Biochemist: The target is TDP-4-oxo-6-deoxy-alpha-D-glucose-3,4-oxoisomerase from Verrucomicrobiota, and the design is a 67-residue minibinder.

Target sequence: MIRDLQPVAGQSLVRGVRRFEMRHVADPVRGNLTMAEFSDDLPFIPCRYFITYAIPASQVRGDHAHLCCSQFVVCVSGCCDVSLDDGLHQDVFHLDRPTLGLLIPPLTWTRVHHRTADSALLVLASHPYEARDYIHDYRRFLTLASTEELQTSQA

Starting binder: GPLTDSEYRRFGQELVDALKARPPKSPEELEEAFREFLEKVKETVPSPEGVEQIKEFMEALGELLAQ

Here is the predicted structure of the unmutated complex.
């Protein structure tokens, strides 16, 4: 049975972050399929993807924010915890199956913990790679995120 | 000593919440809000280094908001 991409109830306080039930087919005989048509099923059309895998449990991936890039992440094997911080609120998202998608907007500080040895995280990104899009300094992140928050609340 | 990241974030959050609750309508009102907040920080943070960190944050925020 194919189900449309649906936001999961219980919206996060982290600005613009949303969980999605991925479009999928469950079949006890033939196995399962999770899918997305980029123009219809995702909140943006991806320009690129990458996968993080074989990451030691002691290693934290990400640990930065993006100026302009949105990301849509799916844990395609094993389990990952994704810690998100918008400068005002923080939350942690447990991704334990490929039917869960997570939208990470720009100006969201992201840390990823790979929790199982077989974990693999697929990341779909809205923009091509650009080093200048990365924010590696938390204090700079907080200034930019706070400015964005105030400007959008004033609009 | 300097503020921890957690402490820095908390003060940043408090300032943003205050400005959302009472949006300044002019650069002068923004500066007054910053002045009031800085006095609160001085009462709460015993470290001159920590107070300076928050002052720098407010200055950077004010610069970006003026753009």
């Amino acid at each position: 049975m194919i189900r449309d991409l649906q936001p999961v109830a219980g919206q996060s306080l982290v600005r613009g972050v949303r969980r999605f039930e991925m479009r999928h087919v469950a079949d006890p005989v033939r196995g399962n399929l999770t899918m997305a048509e980029f123009s219809d099923d995702l909140p943006f059309i991806p320009c690129r993807y990458f996968i993080t895998y074989a990451i030691p449990a002691s290693q934290v991936r990400g640990d930065h924010a993006h100026l302009c890039c949105s990301q849509f992440v799916v844990c395609v094997s094993g389990c990952c915890d994704v810690s998100l911080d918008d400068g005002l609120h923080q939350d942690v998202f447990h991704l334990d199956r490929p039917t869960l998608g997570l939208l990470i907007p720009p100006l969201t500080w992201t840390r990823v913990h790979h929790r199982t040895a077989d974990s693999a995280l697929l990341v779909l990104a809205s923009h091509p790679y650009e080093a200048r899009d990365y924010i590696h300094d938390y204090r700079r992140f907080l200034t930019l995120a706070s400015t964005e928050e105030l400007q959008t609340s004033q609009a | 000593g300097p503020l921890t990241d957690s402490e820095y974030r908390r003060f940043g959050q408090e300032l943003v919440d205050a400005l959302k609750a009472r949006p300044p309508k002019s650069p002068e009102e923004l500066e007054e809000a910053f002045r009031e907040f800085l006095e609160k920080v001085k009462e709460t943070v015993p470290s001159p280094e920590g107070v300076e960190q928050i002052k720098e944050f407010m200055e950077a925020l004010g610069e970006l908001l003026a753009q």

Where on the target does it sit?

Structural biologist: On a helical stretch from Y138 to S153, and on a neighbouring patch of strand and loop from D85 to Q90. Every structure and every effect on binding here is computed by a predictive model, not measured.

The binder's first helix lays Y8 against target R139 and L142, while its R9 forms a salt bridge with target D85. Further along, binder Q13 meets target L88, and binder V16, L19 and K20 cover the far end of the helical stretch. The binder's third helix adds F57, L61, L64 and L65.

Biochemist: What does G12V do, in the binder's first helix?

Structural biologist: Computed binding goes up sharply, making this the best design so far. Glycine has no consistent contact, whereas valine brushes target L142 and S146. Target R139 also gains a hydrogen bond from the backbone of binder L3 and a salt bridge with binder D5, though binder F57 leaves target S146. Valine probably fills a small gap and may steady the helix.

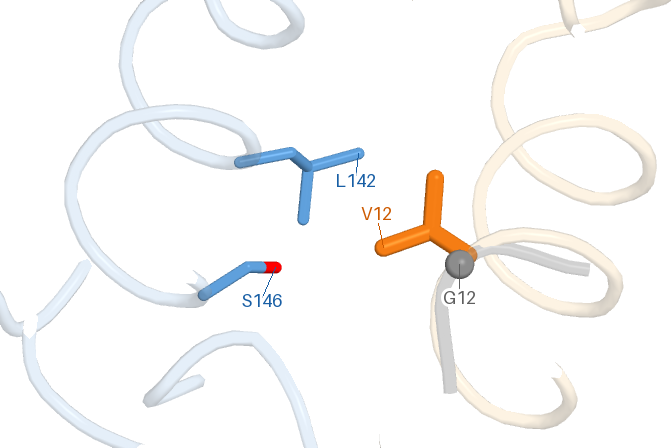
G12V beside target L142 and S146, with the old residue in gray, the new one in orange and the target's residues in blue. Dashes in these pictures mark polar contacts in a single prediction; some don't hold up in repeat predictions, and the text doesn't count them.

Biochemist: With V12 carried forward, what about V16I?

Structural biologist: That mutation is predicted to be severely damaging. Valine nestles among target L88, S146 and L150, but with isoleucine the binder shifts and position 16 keeps no lasting contact. Binder D5 and R9 also stop resting against target Y138. There may be no room for the extra carbon.

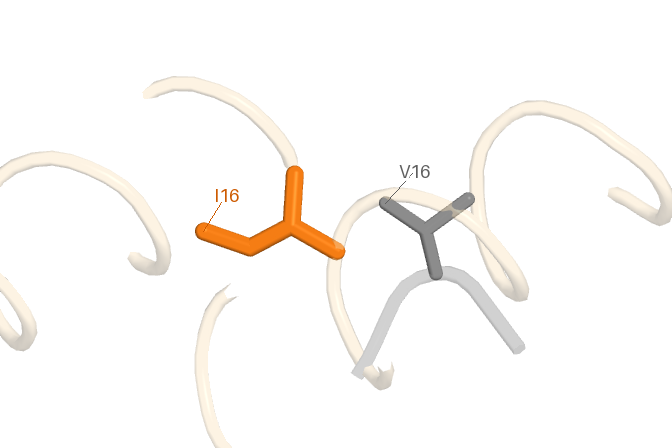
V16I, with the old binder laid onto the new pose and no target residue near enough to draw.

Biochemist: How does R9S fare?

Structural biologist: Computed binding drops steeply. Arginine pairs with target D85, hydrogen bonds to Y138 and the L88 backbone, and lies along G87, Q90 and L142. Serine keeps none of this, presumably because it is short and uncharged.

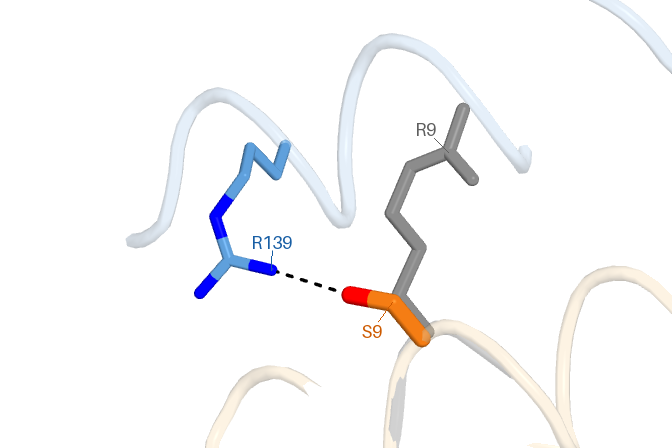
R9S near target R139, with the old binder laid onto the new pose.

Biochemist: And R9M, a longer side chain than serine?

Structural biologist: It too is predicted to be very damaging. The binder cannot be placed reliably, so there are no new contacts to interpret. Methionine cannot reproduce arginine's salt bridge or hydrogen bonds, which is a likely part of the cost.

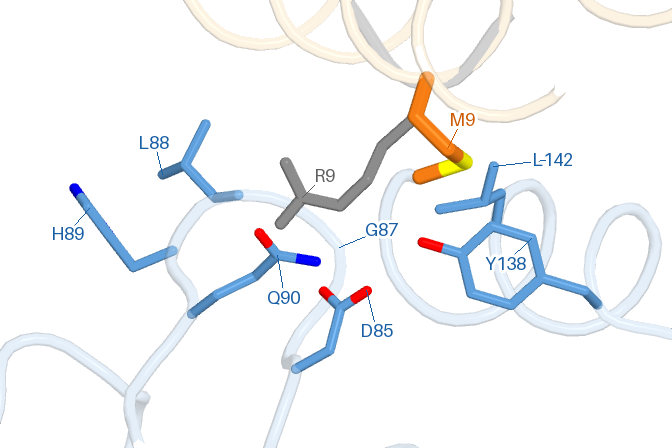
R9M laid onto the earlier design's pose, among target residues including D85, L88, Q90 and Y138.

Biochemist: What happens next door, with Y8D?

Structural biologist: Computed binding goes down a long way. Tyrosine rests on target R139 and L142, while the aspartate variant has no trustworthy pose. An acid near an arginine might look attractive, but it apparently cannot replace the ring's broad surface.

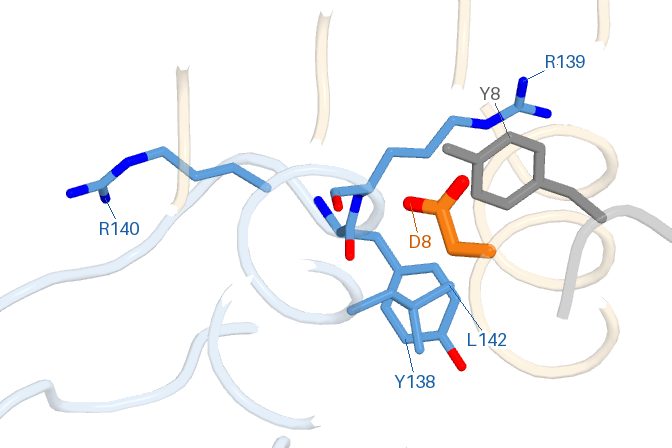
Y8D laid onto the earlier design's pose, with target Y138, R139, R140 and L142.

Biochemist: What if the ring stays, as in Y8F?

Structural biologist: In this design, that is predicted to be highly damaging. The binder moves, and phenylalanine holds no stable contact in place of tyrosine's with target R139 and L142. Only a hydroxyl is removed, and it has no evident hydrogen bond to the target, so the contacts don't explain the move.

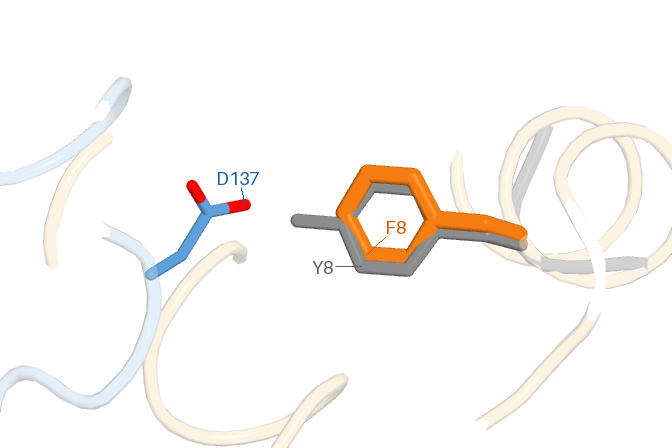
Y8F near target D137, with the old binder laid onto the new pose.

Biochemist: Back at position 12, how does V12L compare?

Structural biologist: Computed binding falls far below that with valine. Leucine leans more fully on target L142, but the light touch on S146 goes, as does the packing of binder R9 against target Y138. Since glycine also trails valine, I infer that this spot suits a compact side chain, with extra bulk disturbing its neighbours.

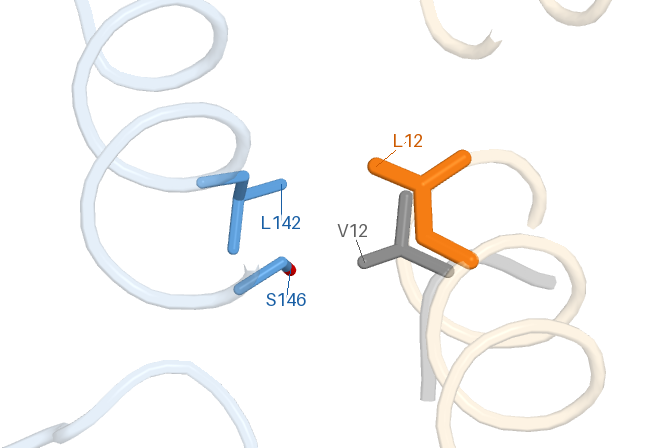
V12L with target L142 and S146.

Biochemist: And a larger ring at position 8, Y8W?

Structural biologist: The prediction is heavy damage. No dependable pose emerges for this variant. Tryptophan may be too large for tyrosine's place on target R139 and L142, though that is conjecture. The best design so far still carries only G12V.

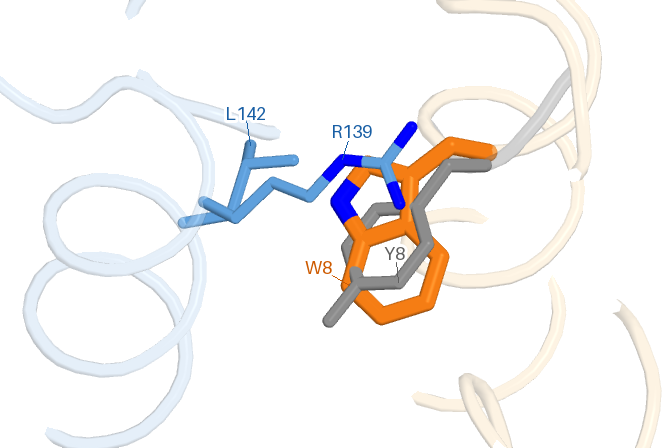
Y8W laid onto the earlier design's pose, with target R139 and L142.

Biochemist: What does A60N do, in the binder's third helix?

Structural biologist: It is predicted to be advantageous, and joins G12V in the best design so far. Alanine and asparagine both just graze target T143. A polar amide is a reasonable neighbour for threonine, but no new hydrogen bond appears, and the contacts leave the gain unexplained.

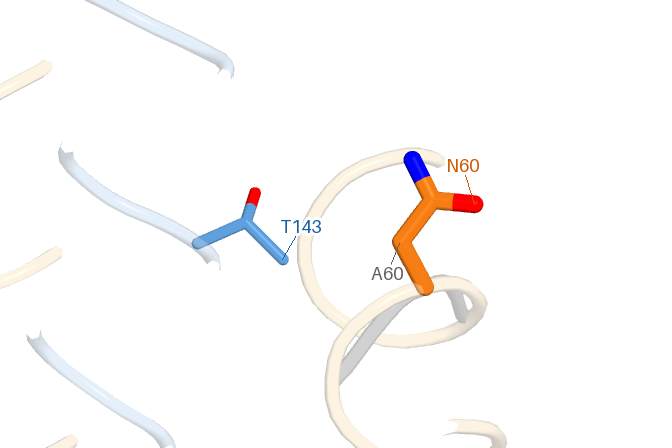
A60N beside target T143.

Biochemist: One turn along that helix, what about L64A?

Structural biologist: Computed binding is essentially unchanged, so leucine stays. Alanine still sits against target T147, and binder K20 picks up a contact with target S153. Leucine's additional bulk seems to contribute little.

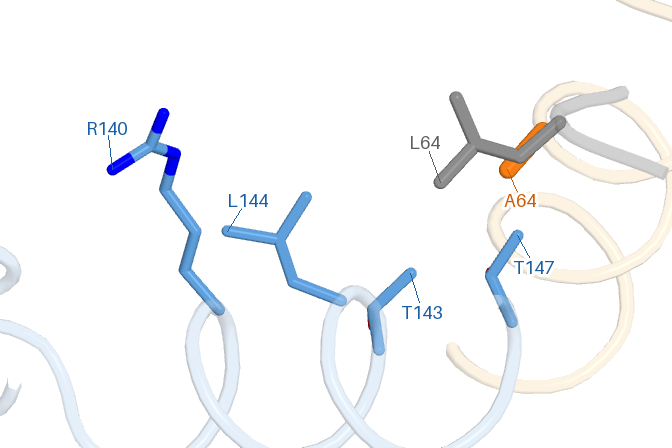
L64A with target R140, T143, L144 and T147.

Biochemist: How does Q13V turn out, in the first helix?

Structural biologist: Computed binding goes up, and the best design so far now has G12V, A60N and Q13V. Glutamine touches target L88 and hydrogen bonds to its backbone, while valine keeps only the packing. A small nonpolar group plausibly suits that leucine better than a flexible amide, whose hydrogen bond has to compete with water.

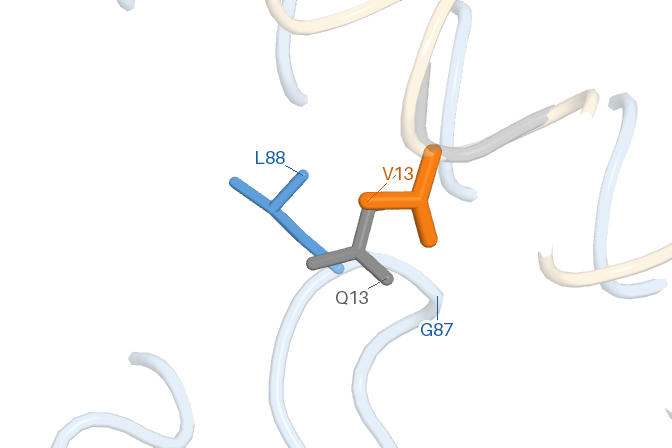
Q13V beside target G87 and L88.

Biochemist: On that design, what is the effect of L64R?

Structural biologist: It is predicted to be tolerated, with no real gain, and is not kept. Arginine retains leucine's contact with target T147 and also reaches L144. Its long stem can probably pack while the charged tip stays in water.

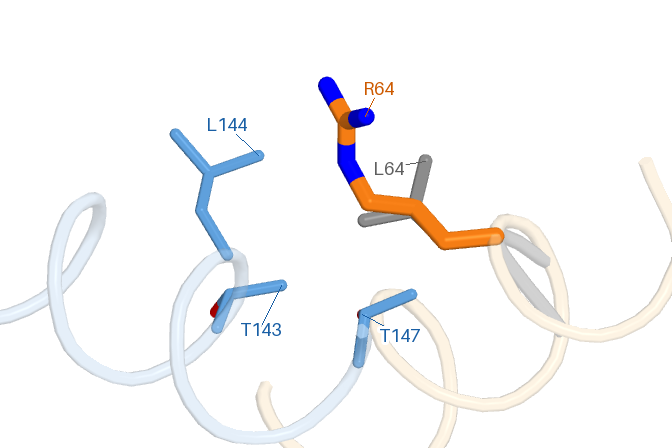
L64R with target T143, L144 and T147.

Biochemist: What does R9M do now that N60 and V13 are present?

Structural biologist: Computed binding goes down, though less drastically than before. This time methionine settles against target G87, Q90 and L142, and binder K20 reaches target S153. Missing are the salt bridge to target D85 and the hydrogen bonds to Y138 and the L88 backbone. That suggests packing alone cannot replace arginine's charged head.

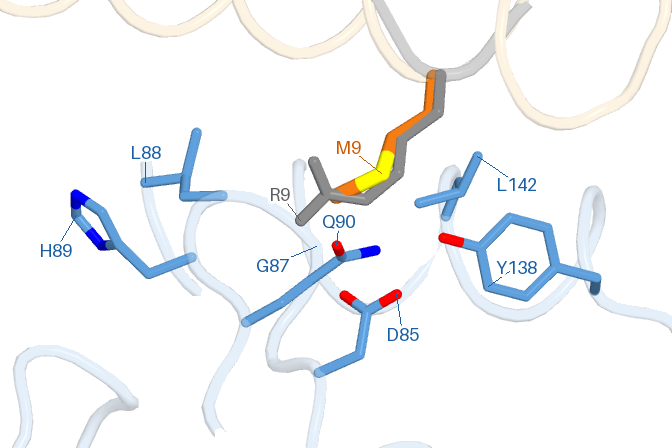
R9M among target residues including D85, G87, Q90, Y138 and L142.

Biochemist: And L61Y, in the third helix?

Structural biologist: That is predicted to be strongly damaging. Leucine spans target S146, T147 and L150. Tyrosine keeps S146 and T147 and adds a hydrogen bond to the S146 backbone, but gives up L150. Binder V16 also loses target L150, and binder K20 trades its packing on target E149 for S153. The larger ring seems to disrupt the nonpolar cluster around L150, at a cost the hydrogen bond doesn't repay.

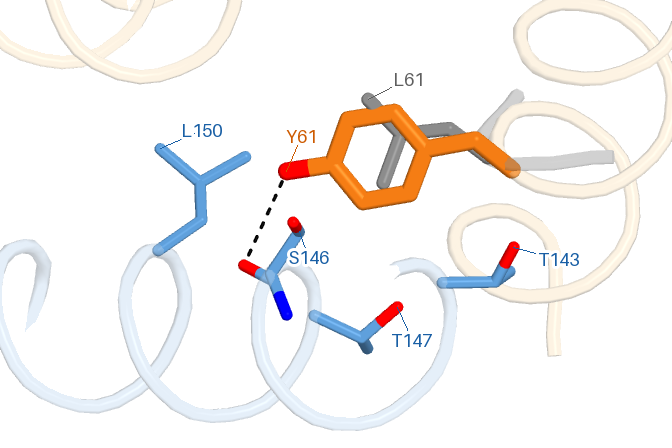
L61Y with target T143, S146, T147 and L150.

Biochemist: What about a small polar residue at position 64, L64S?

Structural biologist: Computed binding holds about level, and leucine remains. Serine stays against target T147 and hydrogen bonds to it, while binder K20 and F57 gain contacts with target S153 and L142 respectively. With alanine, arginine and serine all comparable to leucine, this position looks peripheral.

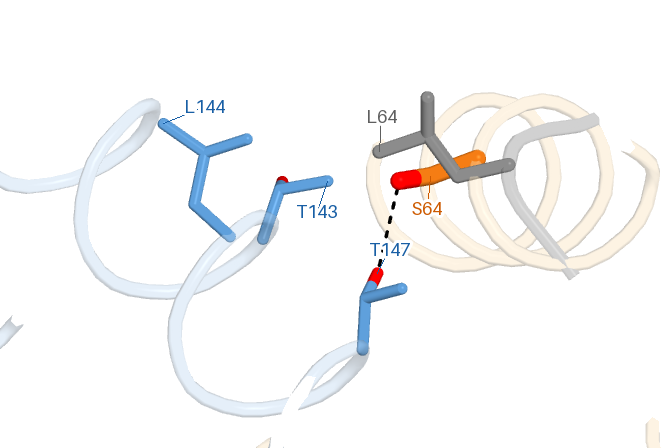
L64S with target T143, L144 and T147.

Biochemist: How does Y8F behave alongside N60 and V13?

Structural biologist: Here it is predicted to be tolerated, though it brings no advantage and tyrosine is retained. Phenylalanine lies on target R139 and L142 just as tyrosine does, and binder K20 and F57 again reach target S153 and L142. Perhaps the improved interface absorbs a mutation that unsettles the earlier design, but neither A60N nor Q13V can be singled out for that.

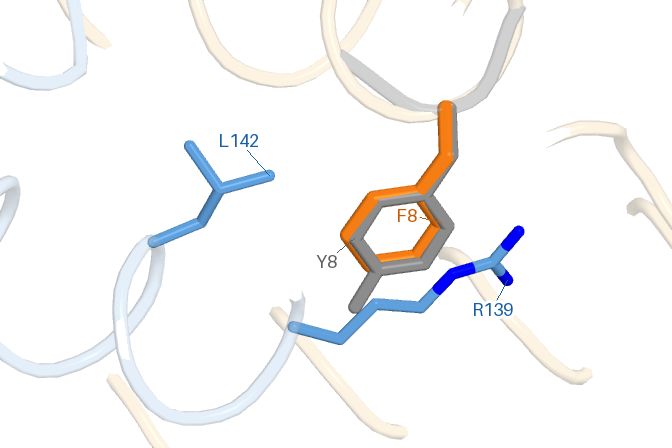
Y8F with target R139 and L142.

Biochemist: Which design ranks highest overall?

Structural biologist: The one with G12V, Q13V and A60N, whose computed binding is far above the starting binder's and whose interface is confidently predicted.

Final binder: GPLTDSEYRRFVVELVDALKARPPKSPEELEEAFREFLEKVKETVPSPEGVEQIKEFMENLGELLAQ

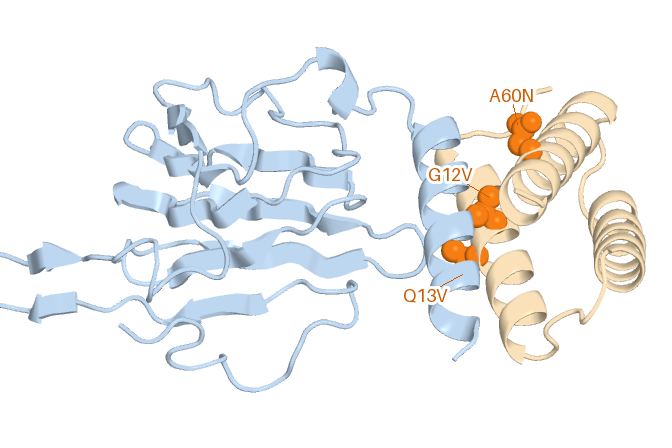
The whole final complex, with the target in pale blue, the binder in pale orange and the side chains that differ from the start as orange spheres.

Biochemist: So what does this target want from a binder?

Structural biologist: The predictions favor a polar anchor beside closely fitted nonpolar side chains. The anchor is binder R9, linking target D85, Y138 and the L88 backbone. Position 8 needs a ring over target R139 and L142, with tyrosine more dependable than phenylalanine. Valine is preferred at binder positions 12, 13 and 16, which together meet target L88, L142, S146 and L150, and leucine at 61 spans target S146, T147 and L150. Asparagine is favored over alanine at binder position 60 for unclear reasons, while 64 accepts varied chemistry.

The predictions argue against replacing the binder's R9, putting aspartate or tryptophan at 8, leaving glycine at 12, or enlarging V12, V16 or L61. Away from the anchor, a snug fit appears to matter more than an added hydrogen bond.